Client: Which surface of the target, bacterial undecaprenyl-diphosphate synthase, does my 66-residue minibinder cover?

Target: MGIKFLTLYTFSTENWNRPTDEIAALMSLLIDSVEEETFMKNNISFRIIGDIEKLPASVRERLQQCVSHTANNTGMCLVLALSYSSRWELTDAMKKIAAQVQKGELKPEDIDCDCINRHLSTHFMPDPDLLIRTGGEIRLSNYLLWQSAYSELYFCDTFWPDFRKEEFHKAILDYQQRERRFGKTSEQIS

Starting binder: DFEDDIKMFKFKLRVFKAFLEYNKKNPNPKKLITLALDFDLDPDDLDNYTLYVVDPDGEVLEFYIN

In silico complex, binder last:
């Protein structure tokens, strides 16, 4: 197994409600953490998804420069979700599609899944094979809702000390037994 | 809060670096995947975190996040 695309949920649309000085400090940390030289040395392409127009202009320009400079790299693609939420993304796609229909560039009858996919922030990448949520909550939280329709969903807890490691291995063996049974049933039904 | 948000962001960078090192050690993989991560962790439990990923074939991968 190799990782071609890695998407990290970094800053949600709801985070704009934080105090202005906290937002500024997070944006400064984000810029300092975008290590373009490391990306170039390791053949990493850098991309962002989200409502990037809400980012401060200097931050957006710096990030877009990194995107442009790494665009021809062919290794792992690191994707940061910044000012992102699935509901924002679908709303934005709807506005773009409606504008095209109004201009006569798109017929309503031609709006299909591929059309919607082309208007998402994630148009440049495949849907996730795996969506992993940590922290014990079993729910999707406004993150890649359209794209994850056929993704495998894994919910992981934090593991530490050897005692917890042994319990984790027991749980994995039990999960593998259940997966084999459910997998056969799911394949037969679907 | 804000200090917790800094810890979480730095942790995400450590996760990225762990996956980068994994790819370097596996230069000819049989399958390339698209992975999406959403971290909802206790910011006080981020040191020496181990992330377990189970692929569709049931193989367990361990990622030590230092």
């Amino acid at each position: 197994m190799g990782i071609k695309f890695l998407t990290l949920y970094t800053f949600s649309t709801e985070n704009w409600n934080r105090p202005t000085d906290e937002i500024a400090a997070l944006m400064s940390l984000l810029i300092d953490s975008v290590e373009e030289e490391t990306f170039m040395k390791n053949n990493i392409s850098f991309r962002i998804i989200g409502d990037i127009e809400k980012l401060p202009a200097s931050v957006r320009e710096r990030l877009q420069q990194c995107v442009s400079h790494t665009a021809n790299n062919t290794g792992m693609c690191l994707v940061l979700a910044l000012s992102y939420s699935s509901r924002w993304e679908l709303t934005d796609a709807m506005k773009k599609i409606a504008a095209q229909v109004q201009k006569g560039e798109l017929k309503p009858e031609d709006i299909d899944c591929d059309c919607i996919n082309r208007h998402l922030s994630t148009h440049f990448m495949p849907d996730p094979d795996l969506l992993i949520r940590t922290g014990g909550e079993i729910r999707l939280s406004n993150y890649l809702l359209w794209q994850s329709a056929y993704s495998e969903l894994y919910f992981c807890d934090t593991f530490w000390p050897d005692f917890r490691k042994e319990e984790f291995h027991k749980a994995i063996l039990d999960y593998q037994q259940r997966e084999r049974r459910f997998g056969k049933t799911s394949e037969q039904i679907s | 809060d804000f200090e917790d948000d800094i810890k979480m962001f730095k942790f995400k960078l450590r996760v990225f670096k762990a996956f980068l090192e994994y790819n370097k050690k596996n230069p000819n993989p049989k399958k390339l995947i698209t992975l999406a991560l959403d971290f909802d962790l206790d910011p006080d439990d981020l040191d020496n975190y181990t992330l377990y990923v189970v692929d569709p074939d049931g193989e367990v991968l361990e990622f030590y996040i230092n």

Consultant: A largely hydrophobic stretch of sheet and flanking helices. The binder's first strand pairs with target strands around Phe5 and Leu130, while its helix lies against target Leu29 and Phe39. Every structure and binding effect here is a model's prediction, not a measurement.

Client: How does binder variant p.Phe19Ile/p.Asp45Glu rank against the start? Helical Phe19 packs on target Ile3 and Leu6; loop residue Asp45 grazes target Thr158.

Consultant: Above it, as predicted, so both mutations carry forward. Ile19 keeps those partners, Glu45 brushes target Trp160, and binder Asp40 gains a salt bridge to target Arg139. Isoleucine may fit better, but neither mutation is isolated.

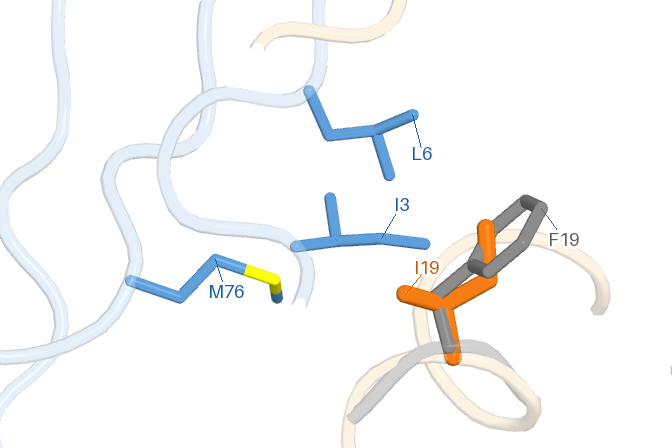
Position 19 in p.Phe19Ile, with the old side chain gray, the new orange, and target Ile3, Leu6 and Met76 blue. Throughout, dashed lines are the polar contacts of just the one model drawn; the description keeps to bonds found in a majority of the models.

Client: Should p.Lys12Arg/p.Ile19Lys/p.Tyr52His leave binding intact? Helical Lys12 hydrogen-bonds to target Tyr9's backbone, Ile19 contacts target Ile3 and Leu6, and strand residue Tyr52 skims target Phe168.

Consultant: Predicted binding gets much worse. Contacts change little, but Lys19 puts a charge against hydrophobic side chains, a likely cost.

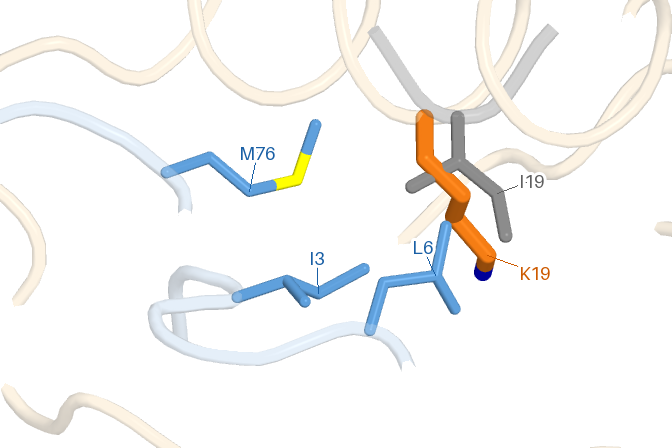
p.Ile19Lys beside target Ile3, Leu6 and Met76.

Client: I can only fund improvements. Does p.Leu32His/p.Thr34Ile/p.Leu46Trp qualify? Strand residues Leu32 and Thr34 contact target Lys4 and Phe5 respectively; loop residue Leu46 has no steady partner.

Consultant: It doesn't; modelled binding drops. Trp46 reaches target Phe163, but His32 takes over Thr34's backbone bonds, and Ile34 takes Ala36's. The binder strand apparently slips into a poorer register.

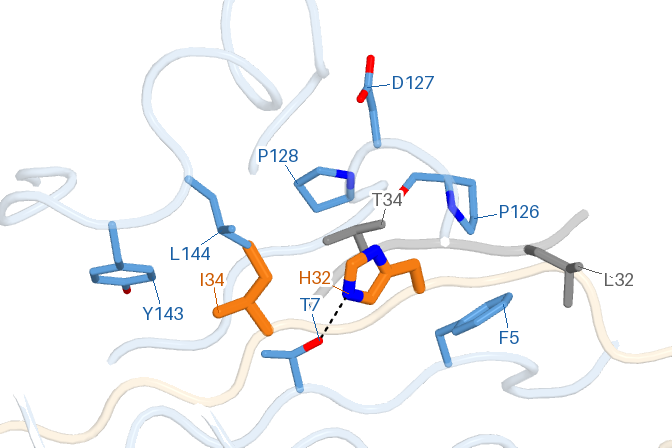
p.Thr34Ile and p.Leu32His, old binder overlaid on the new pose, near target Phe5, Pro128 and Tyr143.

Client: Any benefit from p.Asp38Tyr/p.Tyr52Ala? Strand residue Asp38 forms a salt bridge with target Arg133; Tyr52 only grazes the target.

Consultant: No predicted benefit or harm, so we keep the best design so far. Tyr38 retains the backbone bonds and packs on Arg133, perhaps offsetting the lost bridge. Ala52 contacts target Phe168.

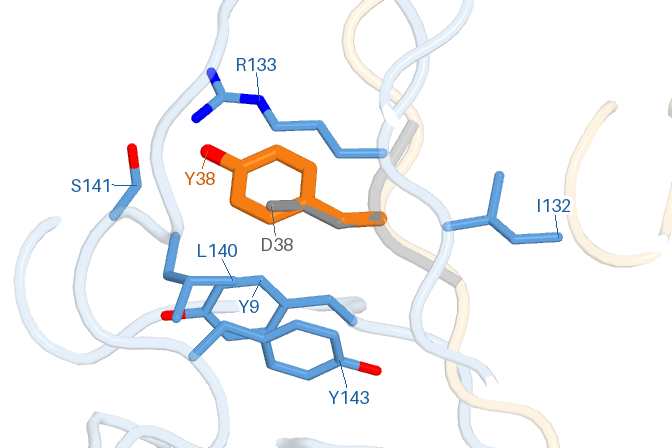
p.Asp38Tyr near target Tyr9, Arg133 and Tyr143.

Client: Where does p.Ile19Met/p.Leu20Asn/p.Leu35Met rank? Ile19 and strand residue Leu35 both contact target Leu6; helical Leu20 covers target Asn42, Ile44 and Met76.

Consultant: Lower, by prediction. Met19 keeps its partners, but Asn20 retains only Met76 and Met35 loses Leu6. Thinner hydrophobic packing probably explains it.

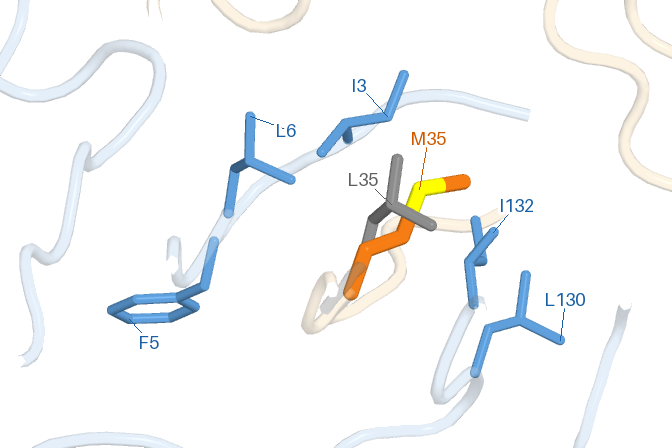
p.Leu35Met among target Ile3, Leu6, Leu130 and Ile132.

Client: Would p.Phe9Leu/p.Ala36His change binding? Helical Phe9 spans target Thr10, Leu29, Leu30 and Ser33; strand residue Ala36 meets target Pro128, Leu131 and Tyr143.

Consultant: For the worse, the model suggests. Leu9 reaches only Leu29, while His36 trades Pro128 and Tyr143 for target Thr7 and Leu144. Lost coverage or crowding could be responsible.

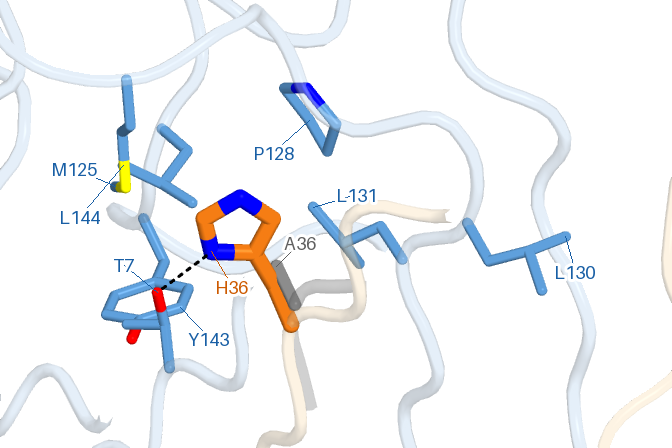
p.Ala36His near target Thr7, Leu131 and Tyr143.

Client: Does p.Leu46Phe/p.Tyr49Leu earn funding? Leu46 lacks a partner, and strand residue Tyr49 brushes target Thr134 and Thr158.

Consultant: No; expected binding falls. Phe46 finds no partner either, and Leu49 packs on target Phe159. The contacts don't explain the drop.

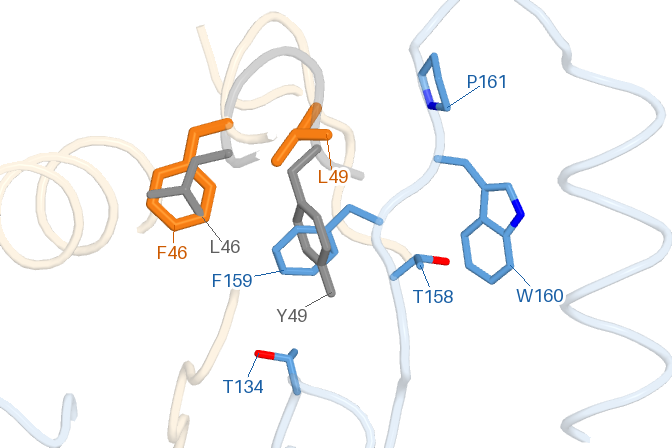
p.Tyr49Leu and p.Leu46Phe near target Thr158 and Phe159.

Client: Any gain from p.Ile19Tyr/p.Asp40Thr/p.Glu45Val? Ile19 sits on target Ile3 and Leu6, loop residue Asp40 bridges target Arg133 and Arg139, and Glu45 skims target Trp160.

Consultant: None; it's a large predicted liability. Thr40 loses both salt bridges, Val45 grazes target Phe159, and Tyr19 brings bulk and a hydroxyl to the same hydrophobic partners. Each could contribute.

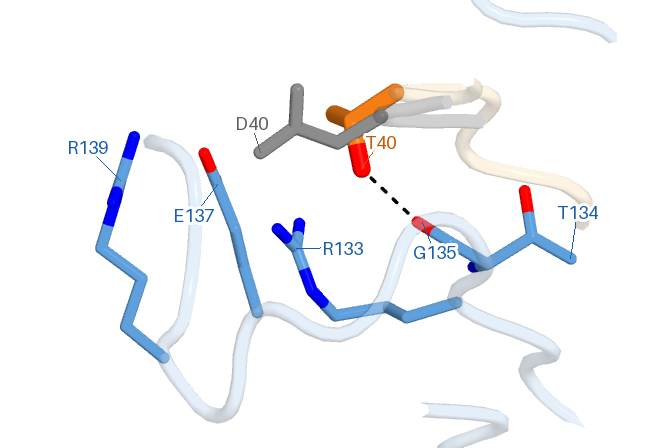
p.Asp40Thr near target Arg133, Thr134 and Arg139.

Client: How does p.Leu13Met/p.Leu46Met/p.Pro56Lys compare? Helical Leu13 contacts target Ser33; loop residues Leu46 and Pro56 touch nothing steadily.

Consultant: It's predicted to rank higher and becomes the best design so far, adding all three mutations. Met13 keeps Ser33, Met46 stays free, and Lys56 grazes target Glu152. The gain may be indirect: binder Glu45 now hydrogen-bonds to target Thr158, and binder Glu59 to target Met1's backbone.

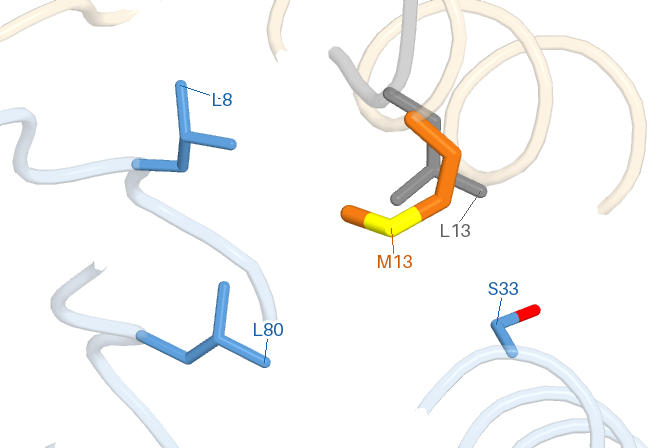
p.Leu13Met near target Leu8, Ser33 and Leu80.

Client: Does binding stay intact with p.Asp5Glu/p.Asp55Phe/p.Leu61Val? Helical Asp5 bridges target Arg18; strand residues Asp55 and Leu61 contact target Met1.

Consultant: It worsens sharply in the model. The pose shifts, Glu5 merely brushes Arg18, and Phe55 and Val61 lose Met1. Those contacts may help position the binder.

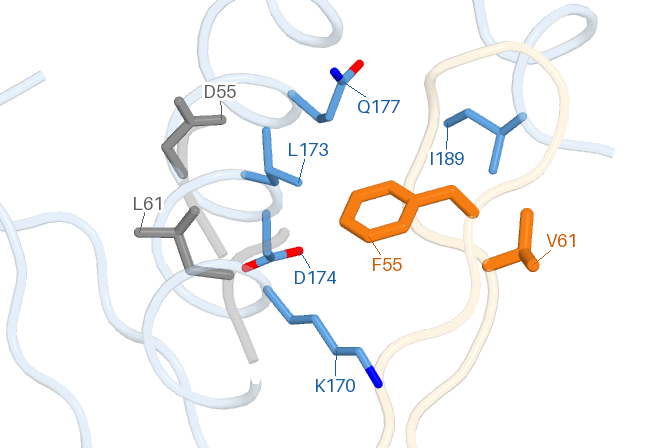
p.Asp55Phe and p.Leu61Val, old binder overlaid on the new pose, with target Lys170, Leu173 and Asp174.

Client: Is p.Ile6Thr/p.Lys12Glu/p.Phe16Lys worth my budget? Along the helix, Ile6 contacts target Leu29, Lys12 bonds to target Tyr9, and Phe16 nestles among target Leu6, Phe39, Ile44, Met76 and Leu78.

Consultant: No; predicted binding falls steeply. No reliable pose emerges, so new contacts are unknown. Burying Lys16 in that hydrophobic pocket is a plausible cause, though not isolated.

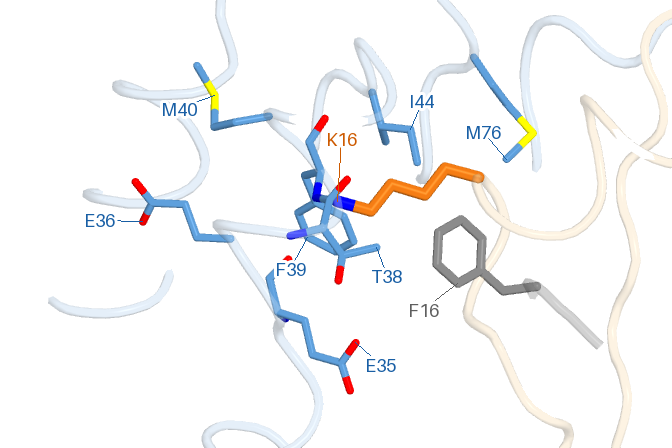
p.Phe16Lys laid onto the earlier pose, near target Phe39, Ile44 and Met76.

Client: Any advantage in p.Pro29Tyr/p.Leu41Val/p.Glu45Asn? In the loops, Pro29 contacts target Met1 and Gly2, Leu41 target Thr134 and Thr158, and Glu45 bonds to Thr158.

Consultant: None; the predicted loss is large. Tyr29 keeps only Gly2, Val41 moves to target Phe159, and Asn45 loses the hydrogen bond. Binder Asp40 also loses its bridge to target Arg133, suggesting rearranged loops.

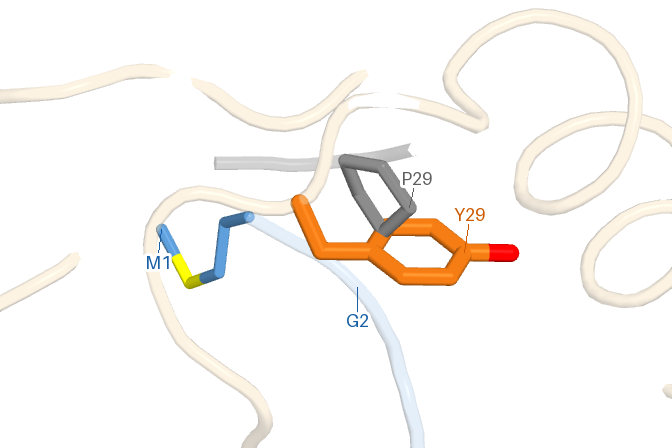
p.Pro29Tyr beside target Met1 and Gly2.

Client: Where would you place p.Lys12Gln/p.Leu41Ile? Lys12 bonds to target Tyr9's backbone; Leu41 contacts target Thr134 and Thr158.

Consultant: About level in the predictions, so neither is adopted. Gln12 keeps its bond and adds one to target Thr10; Ile41 retains only Thr134. These small changes may cancel.

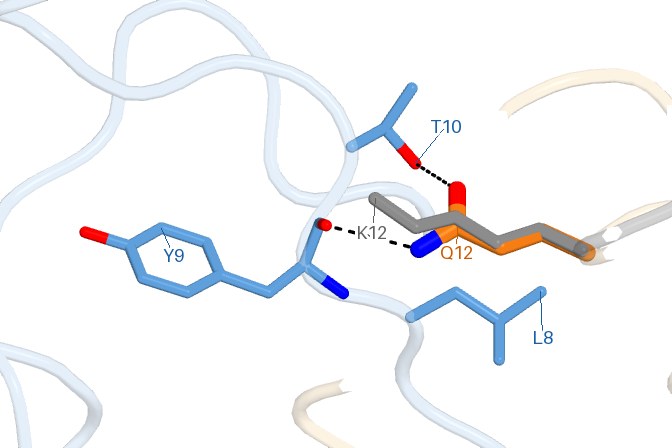
p.Lys12Gln near target Leu8, Tyr9 and Thr10.

Client: Would p.Lys12Gln/p.Leu61Met alter binding? Lys12 has that Tyr9 bond, and Leu61 rests on target Met1.

Consultant: Modelled binding stays intact, without improving. Gln12 again bonds to target Tyr9 and Thr10, and Met61 adds target Ile3. Position 12 apparently doesn't need its positive charge.

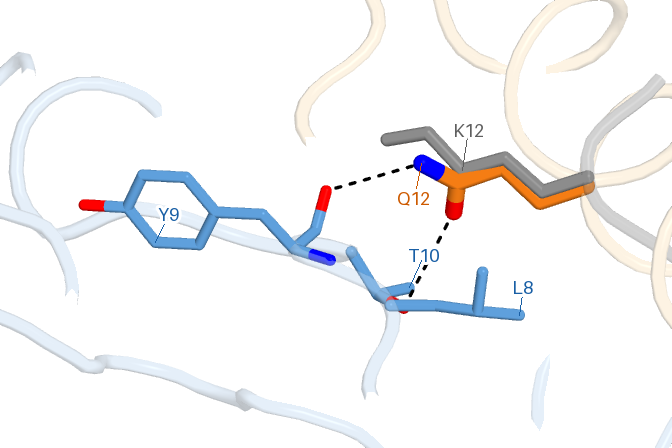
p.Lys12Gln in this variant, with target Leu8, Tyr9 and Thr10.

Client: Does p.Leu37Asn/p.Val54Thr qualify for funding? On the strands, Leu37 contacts target Leu6, Leu8 and Ile132, and Val54 target Tyr154 and Ile172.

Consultant: It doesn't; computed binding declines. Asn37 keeps its backbone bonds but loses that packing, and Thr54 loses Tyr154. These sites probably prefer nonpolar side chains.

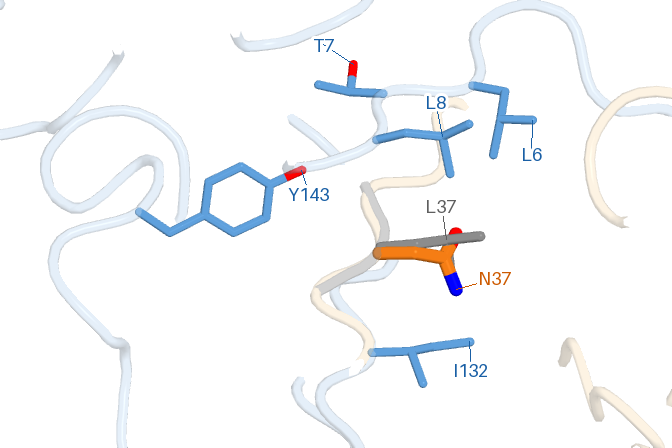
p.Leu37Asn among target Leu6, Leu8 and Ile132.

Client: Any benefit from p.Leu20Ile/p.Asn23Tyr/p.Leu61Phe? Leu20 covers target Asn42, Ile44 and Met76, helical Asn23 bonds to target Ile3's backbone, and Leu61 contacts target Met1.

Consultant: None; it's a predicted liability. Ile20 loses Met76, Tyr23 bonds to Met1 instead, and Phe61 stays on Met1. Binder Phe16 also loses target Leu6, so the added bulk may unseat the helix.

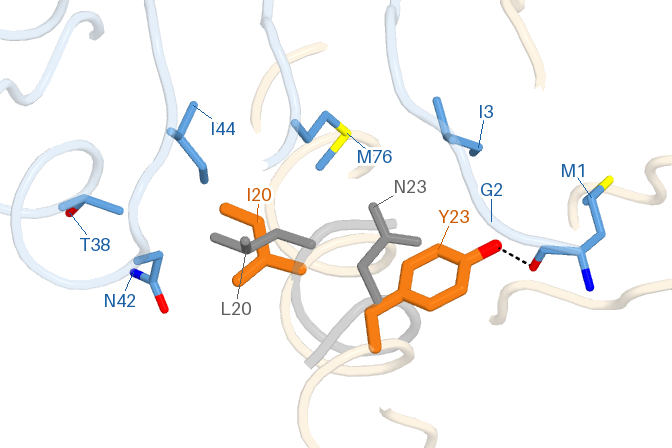
p.Leu20Ile and p.Asn23Tyr near target Met1, Ile3, Ile44 and Met76.

Client: How does p.Asn23Gln/p.Leu61Met rank? Asn23 bonds to target Ile3, and Leu61 lies on target Met1.

Consultant: Predicted level with the best design so far, which stays. Gln23 preserves the bond and Met61 adds Ile3, so both seem conservative enough.

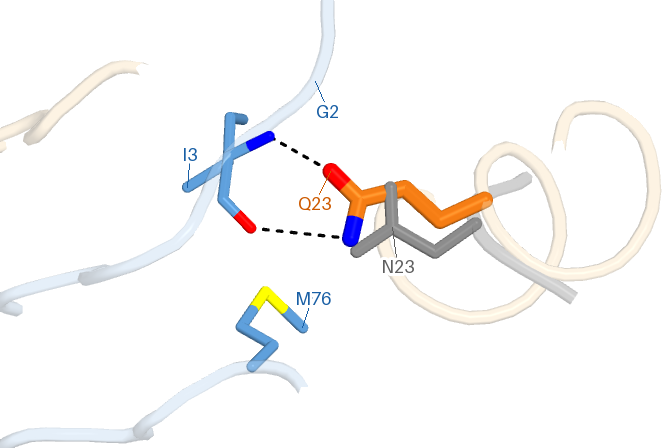
p.Asn23Gln near target Gly2, Ile3 and Met76.

Client: Which design is best overall, and what does this target want?

Consultant: The one carrying p.Leu13Met/p.Phe19Ile/p.Asp45Glu/p.Leu46Met/p.Pro56Lys. It has a confident interface and far better predicted binding than the start.

Final binder: DFEDDIKMFKFKMRVFKAILEYNKKNPNPKKLITLALDFDLDPDEMDNYTLYVVDKDGEVLEFYIN

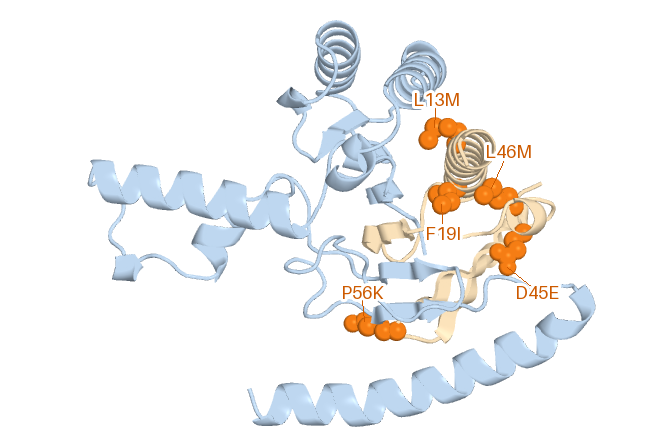
The final complex, target pale blue and binder pale orange, with changed side chains as orange spheres.

Consultant: Mutations came in groups, so individual preferences are inferences. The predictions favor binder strand 32–38 paired in its original register, with small Ala36 between hydrophobic Leu35 and Leu37. On the helix, they favor aromatic Phe9 and Phe16, with Ile19 and Leu20 covering the target patch around Leu6 and Met76. They also favor acidic Asp40 by target Arg133, Glu45 reaching target Thr158, and Pro29, Asp55 and leucine or methionine at 61 around target Met1. Glutamine appears tolerated at 12 and 23. They disfavor charged or polar side chains in the hydrophobic core, added bulk at 23 or 36, and changes that shift the strand pairing.